Scientist: The target is molybdenum cofactor biosynthesis protein B: MGGGPSLTPAETPHGSAAPGLEAHRREATSQVATAVLTVSDTRTLETDRGGALAAELLSGAGHPIAWRRIVRDEPGEIGAAVEAALLDPAVRAVVVTGGTGVAPRDVTPESVEPLLERIVPGFGELFRALSYEEIGSAAILSRALAGLSRGKVVFVVPGSTGAVRLALERLVLPELGHLAAEAVKTR

The starting design is a 63-residue minibinder: MSEPTRDELLRRLANTMVDMVKANPDNEAIAERMRRIAEAAETMSVDELRPMVEQLEAELAAQ

Predicted starting complex, target first:
């Protein structure tokens, strides 16, 4: 003899429960010219699988590649290359890959973060959560961040091809157009 | 015939800055100089940018 009370569902319609999210998606920039910067002491453009994958994923989603460059794990080189991307009017976004571990030469987050005017803290939080699903507790060793600066969006992600694929497919590509549009509003 | 736009000068500057730092890989002073130039360039007029960009391009070519 079962019988809970019959309740009218208070559920919102499918997909329309977040009309603000849909409006944000419609405002998103559909083509975001992106620079890809690899931080590595040892890679060249020919051997840099992570940077090549990042460029492939971006262009495959319709985002022009403004340029690809490699710099060494030196704070001065990383800083100058990101500054140049922020200055370059052909660039709307920057993906920086590599130098994100905890070793002494992993200096990319410290080199990039001072150039950001506004941090997007959910990026690093979600990257590590998603990474944990794939690699477990090893995710604590990887650093990722995103932010806005000078009308542009900057992402810092680990350099392995697995980390690049995860960050771009799950976070960067879904939000790139929206973040690029938000960055222009803060100028 | 036409004078370079501000955007054209900024793109030339950005490319030159990266090349300067890469051409001088152990020189922290050059990297810091490029960073300061990038910060200053954001507020420069075309008349201020043009000679600075031309100077840096000449410096790079002389290396």
């Amino acid at each position: 003899m079962g019988g809970g009370p019959s309740l009218t569902p208070a559920e919102t319609p499918h997909g329309s429960a977040a009309p603000g999210l849909e409006a944000h998606r419609r405002e998103a920039t559909s083509q975001v010219a992106t620079a890809v910067l690899t931080v590595s002491d040892t890679r060249t453009l020919e051997t840099d699988r992570g940077g090549a994958l990042a460029a492939e994923l971006l262009s495959g989603a319709g985002h022009p590649i403004a340029w690809r460059r490699i710099v060494r794990d030196e704070p001065g080189e990383i800083g100058a290359a990101v500054e140049a991307a922020l200055l370059d009017p052909a660039v709307r976004a920057v993906v920086v890959t590599g130098g994100t571990g905890v070793a002494p030469r992993d200096v990319t987050p410290e080199s990039v973060e001072p150039l950001l005017e506004r941090i997007v803290p959910g990026f690093g939080e979600l990257f590590r959560a998603l990474s944990y699903e794939e690699i477990g507790s090893a995710a604590i060793l990887s650093r990722a961040l995103a932010g806005l600066s000078r009308g542009k969006v900057v992402f810092v992600v680990p350099g392995s091809t697995g980390a690049v694929r995860l960050a771009l497919e799950r976070l960067v590509l879904p939000e790139l157009g929206h973040l690029a549009a938000e960055a222009v509003k803060t100028r | 015939m036409s004078e370079p736009t501000r955007d054209e000068l900024l793109r030339r500057l950005a490319n030159t800055m990266v090349d300067m730092v890469k051409a001088n890989p152990d020189n922290e002073a050059i990297a810091e100089r490029m960073r300061r130039i990038a910060e200053a360039a954001e507020t420069m007029s075309v008349d201020e940018l043009r000679p600075m960009v031309e100077q840096l391009e000449a410096e790079l070519a002389a290396q």

Where do they meet?

Colleague: Every structure and binding outcome here is computed; none comes from measurement. The binder's first helix lies against target Ala80, Ala84, Leu87 and Pro89 and reaches the strand carrying Arg69 and Ile70. Its second helix faces target Gly76, Glu83 and Arg150.

Scientist: How does a design with D7Q and D26F compare with the start in affinity?

Colleague: It is predicted to fall far short. Binder Asp7, on the first helix, rests against target Pro89, while binder Asp26, in a loop, grazes target Arg72. With both acids replaced, no reliable binding arrangement emerges, and those modest contacts don't explain why.

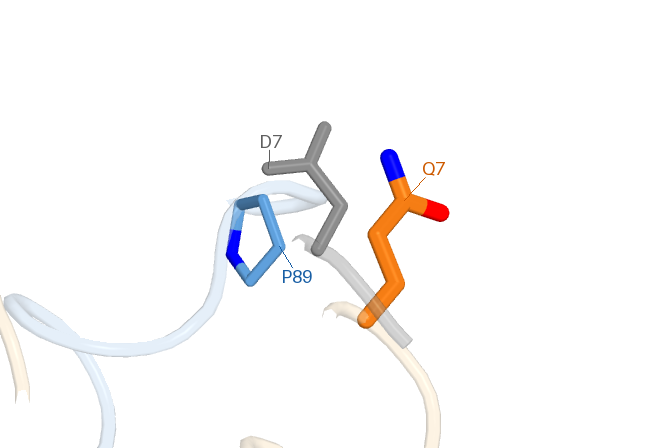
D7Q beside target Pro89, with the old side chain gray, the new one orange and the target's residues blue. Here and below, any dashes link polar atoms that lie close in one sampled model; the text goes by what most predictions agree on, which may be fewer bonds.

Scientist: What happens if we go with L10Y and V18D?

Colleague: Modelled binding gets much weaker. On the binder's first helix, Leu10 sits against target Leu87 and Pro89, and Val18 against target Arg69. The variant has no dependable placement. Tyrosine may crowd its patch, or aspartate may be costly to shield from water, even beside an arginine.

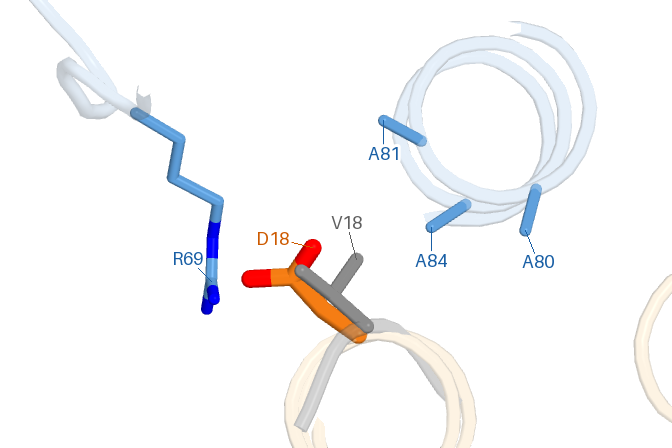
V18D overlaid on the earlier design's pose, near target Arg69, Ala80, Ala81 and Ala84.

Scientist: Is binding worse or better with V21L and P25G?

Colleague: Worse, by prediction. Binder Val21 nestles against target Glu77 and Ala80, and binder Pro25, in the loop, skims target Arg72 and Glu77. The new contacts are uncertain. Leucine could be too long, or glycine could loosen a loop that proline stiffens.

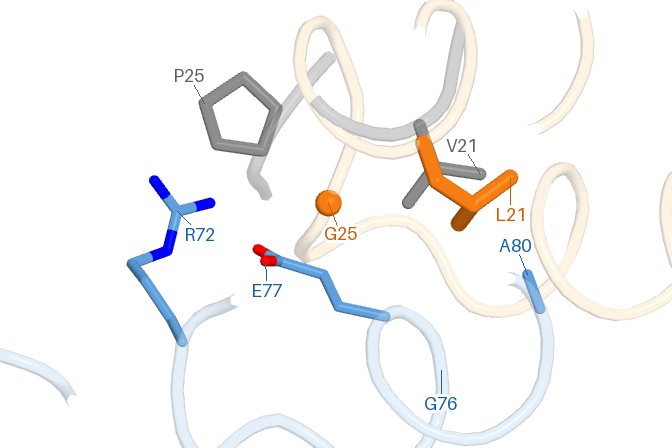
V21L and P25G with target Arg72, Gly76, Glu77 and Ala80.

Scientist: What's the verdict on A14I, V18K and E39Y?

Colleague: Unfavorable: weaker computed binding, with no clear docking position. Removing binder Glu39 should ease repulsion from target Glu83. However, isoleucine adds bulk where binder Ala14 meets target Ala84 and Asp88, and binder Lys18 would bring positive charge toward target Arg69. Either might outweigh that relief.

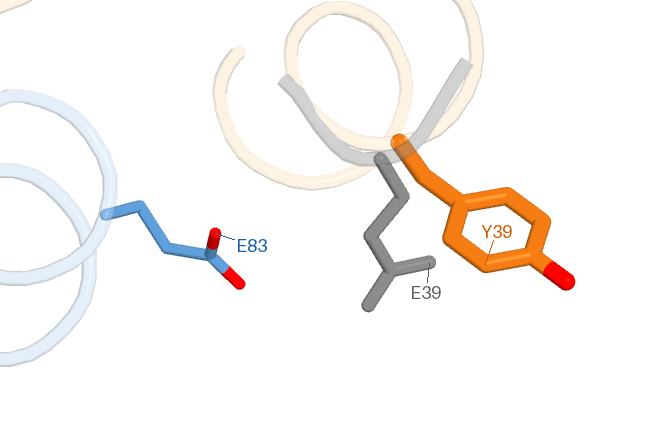
E39Y beside target Glu83, superimposed on the earlier design's pose.

Scientist: Do P25G, A31K and R50Q hurt binding?

Colleague: Yes, they are predicted to hurt badly, leaving the binder's placement unresolved. Binder Ala31, on the second helix, lies against target Gly76, where lysine may lack room. Binder Arg50, on the third helix, has no consistent target partner, but changing it or the loop proline could affect the fold.

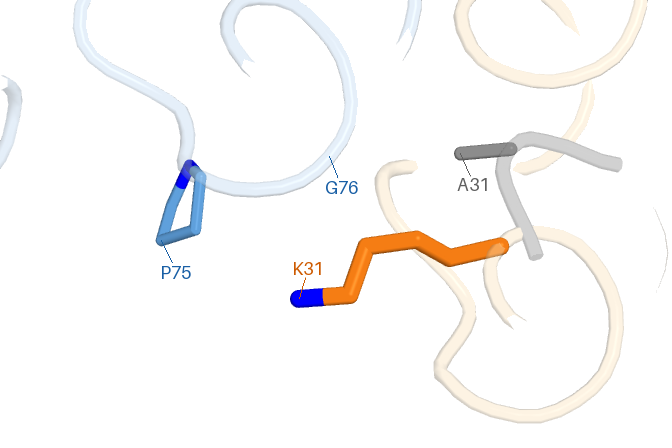
A31K next to target Pro75 and Gly76.

Scientist: Would M17K, V21R and A31T make a stronger or weaker candidate?

Colleague: Much weaker, the predictions suggest. Binder Met17 covers target Ala84, Val21 meets target Glu77 and Ala80, and Ala31 meets target Gly76. No trustworthy complex emerges afterward. Long, charged side chains may suit these small residues poorly despite the acids nearby, though threonine could also contribute.

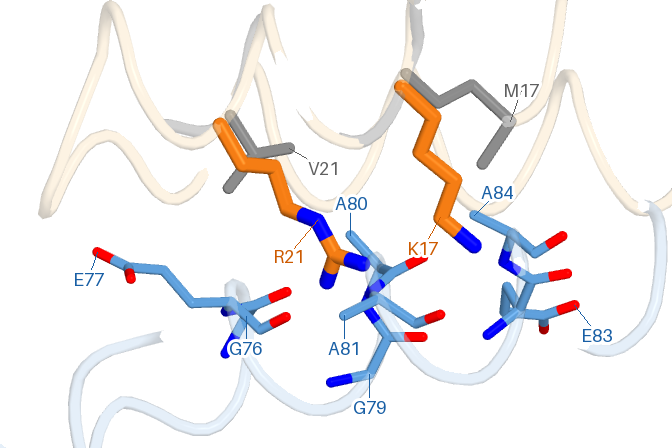
V21R and M17K laid over the earlier design's pose, near target Glu77, Ala80, Glu83 and Ala84.

Scientist: How does L13F alone compare with the start?

Colleague: It falls short in predicted affinity. Both side chains at this first-helix position touch target Leu87, so the ring gains no new partner. Elsewhere, binder Met17 picks up target Glu83, binder Glu39 is no longer near that acid, and binder Glu42 loses its packing against target Arg150. The extra bulk may shift how the helices sit.

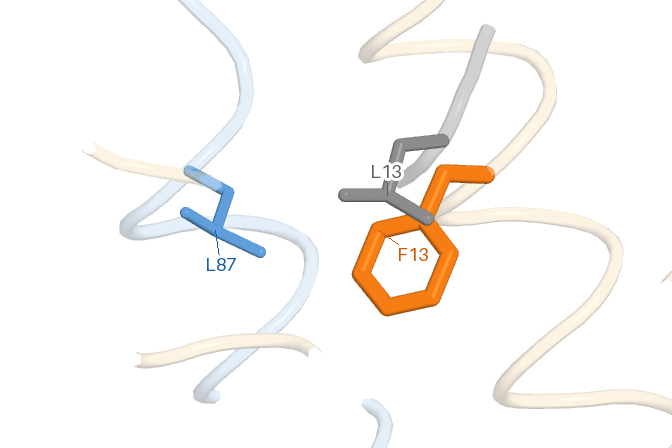
L13F against target Leu87.

Scientist: What happens to binding with E42H?

Colleague: It improves greatly in the prediction, making this the best design so far. Binder Glu42, on the second helix, lies against target Arg150 and forms a salt bridge with it. Histidine gives up the bridge but touches both target Arg150 and Leu87, so a mostly neutral ring may suit this partly greasy spot better. Target Glu83 also loses its contact with binder Arg35 and its unfavorable closeness to binder Glu39.

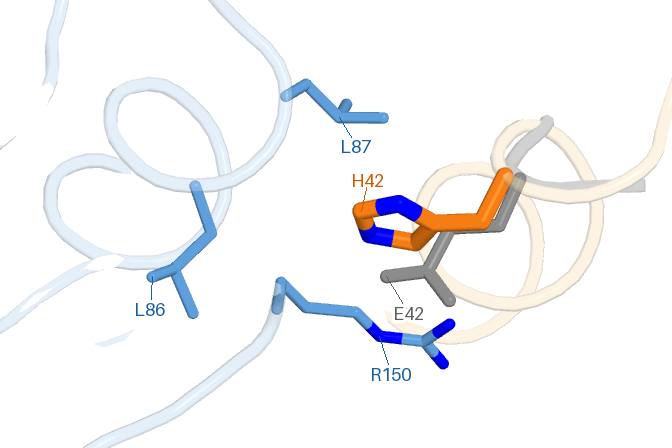
E42H among target Leu86, Leu87 and Arg150.

Scientist: Keeping E42H, is binding worse or better with M17Q, A31K and A41L?

Colleague: Far worse, as modelled, with no settled position on the target. Beforehand, binder Met17 leans on target Leu87, while binder Ala31 and Ala41 just brush target Gly76 and Leu87, respectively. Glutamine may weaken the nonpolar contact, and the larger residues may crowd the interface. A31K again accompanies a loss, but isn't isolated.

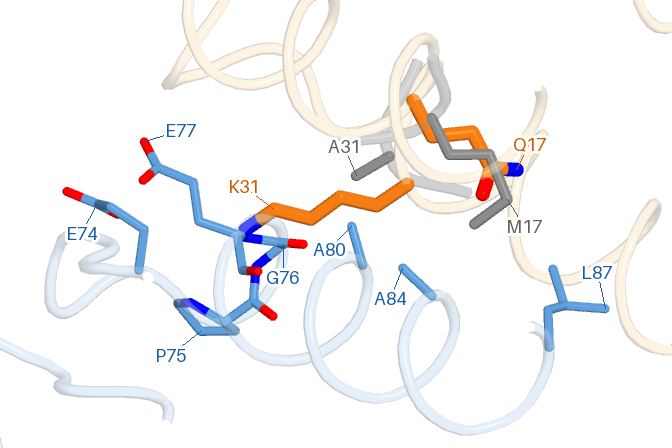
M17Q and A31K overlaid on the earlier design's pose, near target Gly76, Ala84 and Leu87.

Scientist: What's the binding verdict on V18F and E39K?

Colleague: Favorable: stronger predicted binding, and both carry forward. Binder Phe18 keeps valine's contacts with target Arg69 and Ala81 and also reaches Val71. At binder position 39, glutamate's salt bridge to target Arg150 gives way to lysine resting against target Glu83. The first helix gains contacts with target Ala84, Asp88 and Ala90, although binder Ala38 leaves target Glu83. Fuller packing, complementary charge or both could explain the gain.

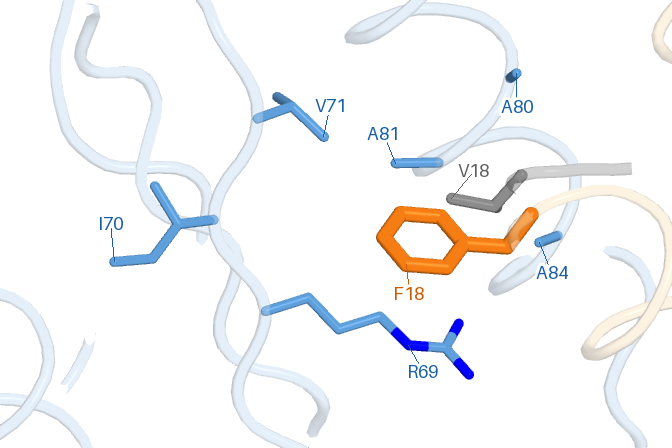
V18F with target Arg69, Val71 and Ala81.

Scientist: Does adding D7W, D26G and R35K hurt?

Colleague: No, it helps computed binding, and all three join the best design so far. Binder Trp7 extends the contact with target Pro89 to Ala90. Binder Lys35 lies along target Gly79, Ala80 and Glu83, where arginine meets only Gly79, and binder Ala38 regains target Glu83. Binder Gly26 sheds both a salt bridge to target Arg72 and a like-charge encounter with target Glu74. Broader packing may be responsible, but no single replacement can take the credit.

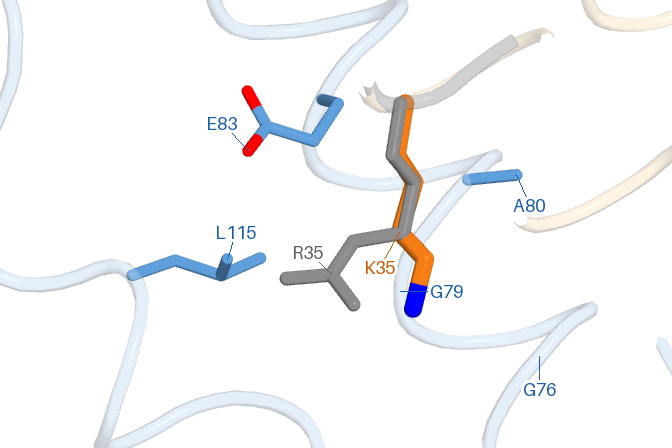
R35K alongside target Gly79, Ala80 and Glu83.

Scientist: Would R11E, N15T and A41S give a stronger or weaker candidate?

Colleague: A far weaker one is expected, and its contacts can't be assigned reliably. Binder Arg11 spans target Asp88, Pro89 and Ala90, forming a salt bridge with the aspartate, which glutamate would probably repel. Threonine may miss binder Asn15's hydrogen bond to target Arg69, and serine puts a polar group where binder Ala41 touches target Leu87.

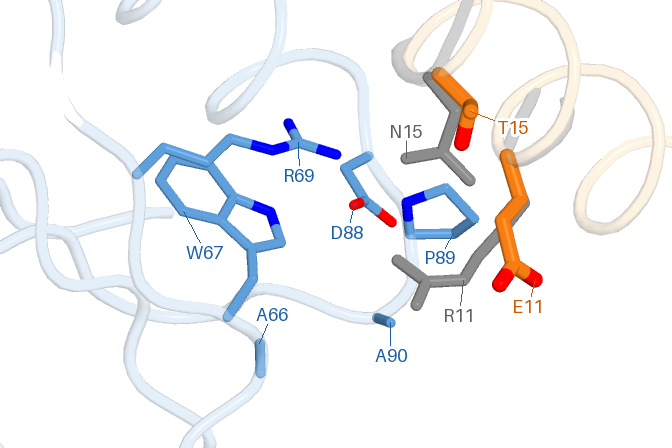
R11E and N15T superimposed on the earlier design's pose, near target Arg69, Asp88, Pro89 and Ala90.

Scientist: How does a design with A31G, A38G and H42F compare with the best so far?

Colleague: It matches closely in predicted affinity, and the replacements aren't kept. The glycines only graze the target where the alanines sit against its Gly76 and Glu83. Binder Phe42 retains target Arg150 but loses Leu87. Binder Lys35 and Lys39 stop packing against target Glu83, while hydrogen bonds involving backbone atoms link binder Glu28 to target Gly76 and binder Lys39 to target Glu83. The gains and losses may cancel.

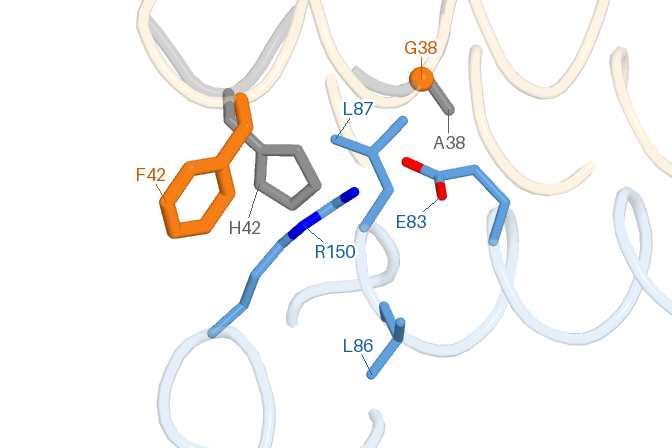
H42F and A38G with target Glu83, Leu86, Leu87 and Arg150.

Scientist: What happens if we go with K35N?

Colleague: Modelled binding gets weaker. Binder Asn35 touches target Ala80 and hydrogen-bonds to its backbone, but lacks lysine's contacts with target Gly79 and Glu83. Binder Ala38 also loses that glutamate. A long, positive side chain seems worth more here than the new hydrogen bond.

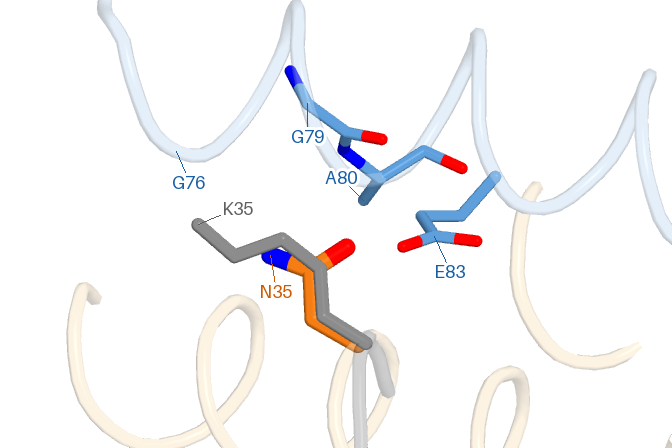
K35N near target Gly76, Gly79, Ala80 and Glu83.

Scientist: Is binding worse or better with K22D?

Colleague: Much worse, by prediction, with no convincing bound arrangement. Binder Lys22, at the end of the first helix, hydrogen-bonds to the backbone of target Ile70. Aspartate is shorter and cannot donate that bond, so the replacement probably removes an anchor.

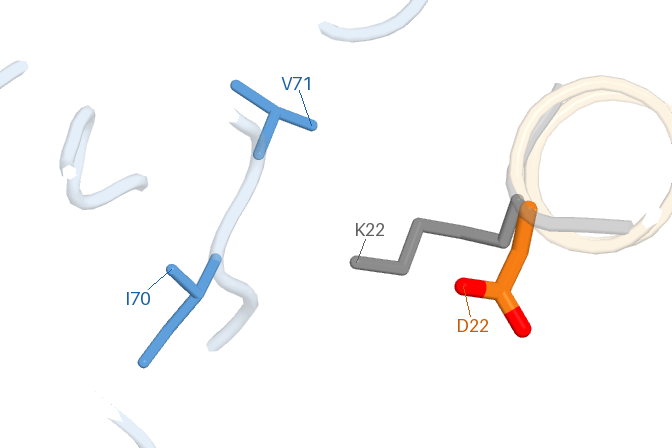
K22D laid over the earlier design's pose, beside target Ile70 and Val71.

Scientist: Which design ranks best overall?

Colleague: The one carrying D7W, V18F, D26G, R35K, E39K and E42H. It has a confidently modelled interface and is predicted to bind far better than the start: MSEPTRWELLRRLANTMFDMVKANPGNEAIAERMKRIAKAAHTMSVDELRPMVEQLEAELAAQ

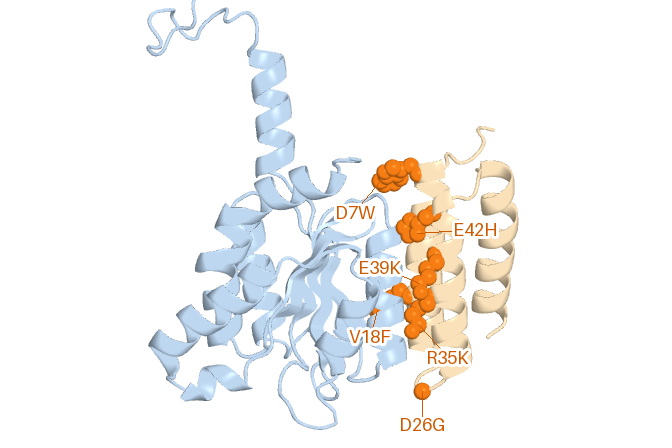
The whole final complex, with the target pale blue, the binder pale orange and side chains that differ from the start as orange spheres.

Scientist: What does this target want from a binder?

Colleague: The predictions favor a largely nonpolar first-helix face, with binder Leu10, Leu13, Ala14 and Met17 covering the patch around target Ala84, Leu87 and Pro89, and binder Val21 against target Glu77. Aromatic rings fit at binder positions 7 and 18, though each arrives with other replacements. Polar contacts flank this face: binder Arg11 to target Asp88, Asn15 to target Arg69, and Lys22 to the target's Ile70 backbone.

On the binder's second helix, they favor His42 against target Leu87 and Arg150, and lysines at 35 and 39 beside target Glu83, with which Lys39 forms a salt bridge. Single replacements give the clearest support to binder Leu13, Lys22, Lys35 and His42, arguing against phenylalanine at 13, an acid at 22 or 42, and a short amide at 35. Less certainly, because those replacements come in groups, the predictions disfavor an acid at binder position 11, charges at 17, 18 and 21, and extra bulk at 14 and 31.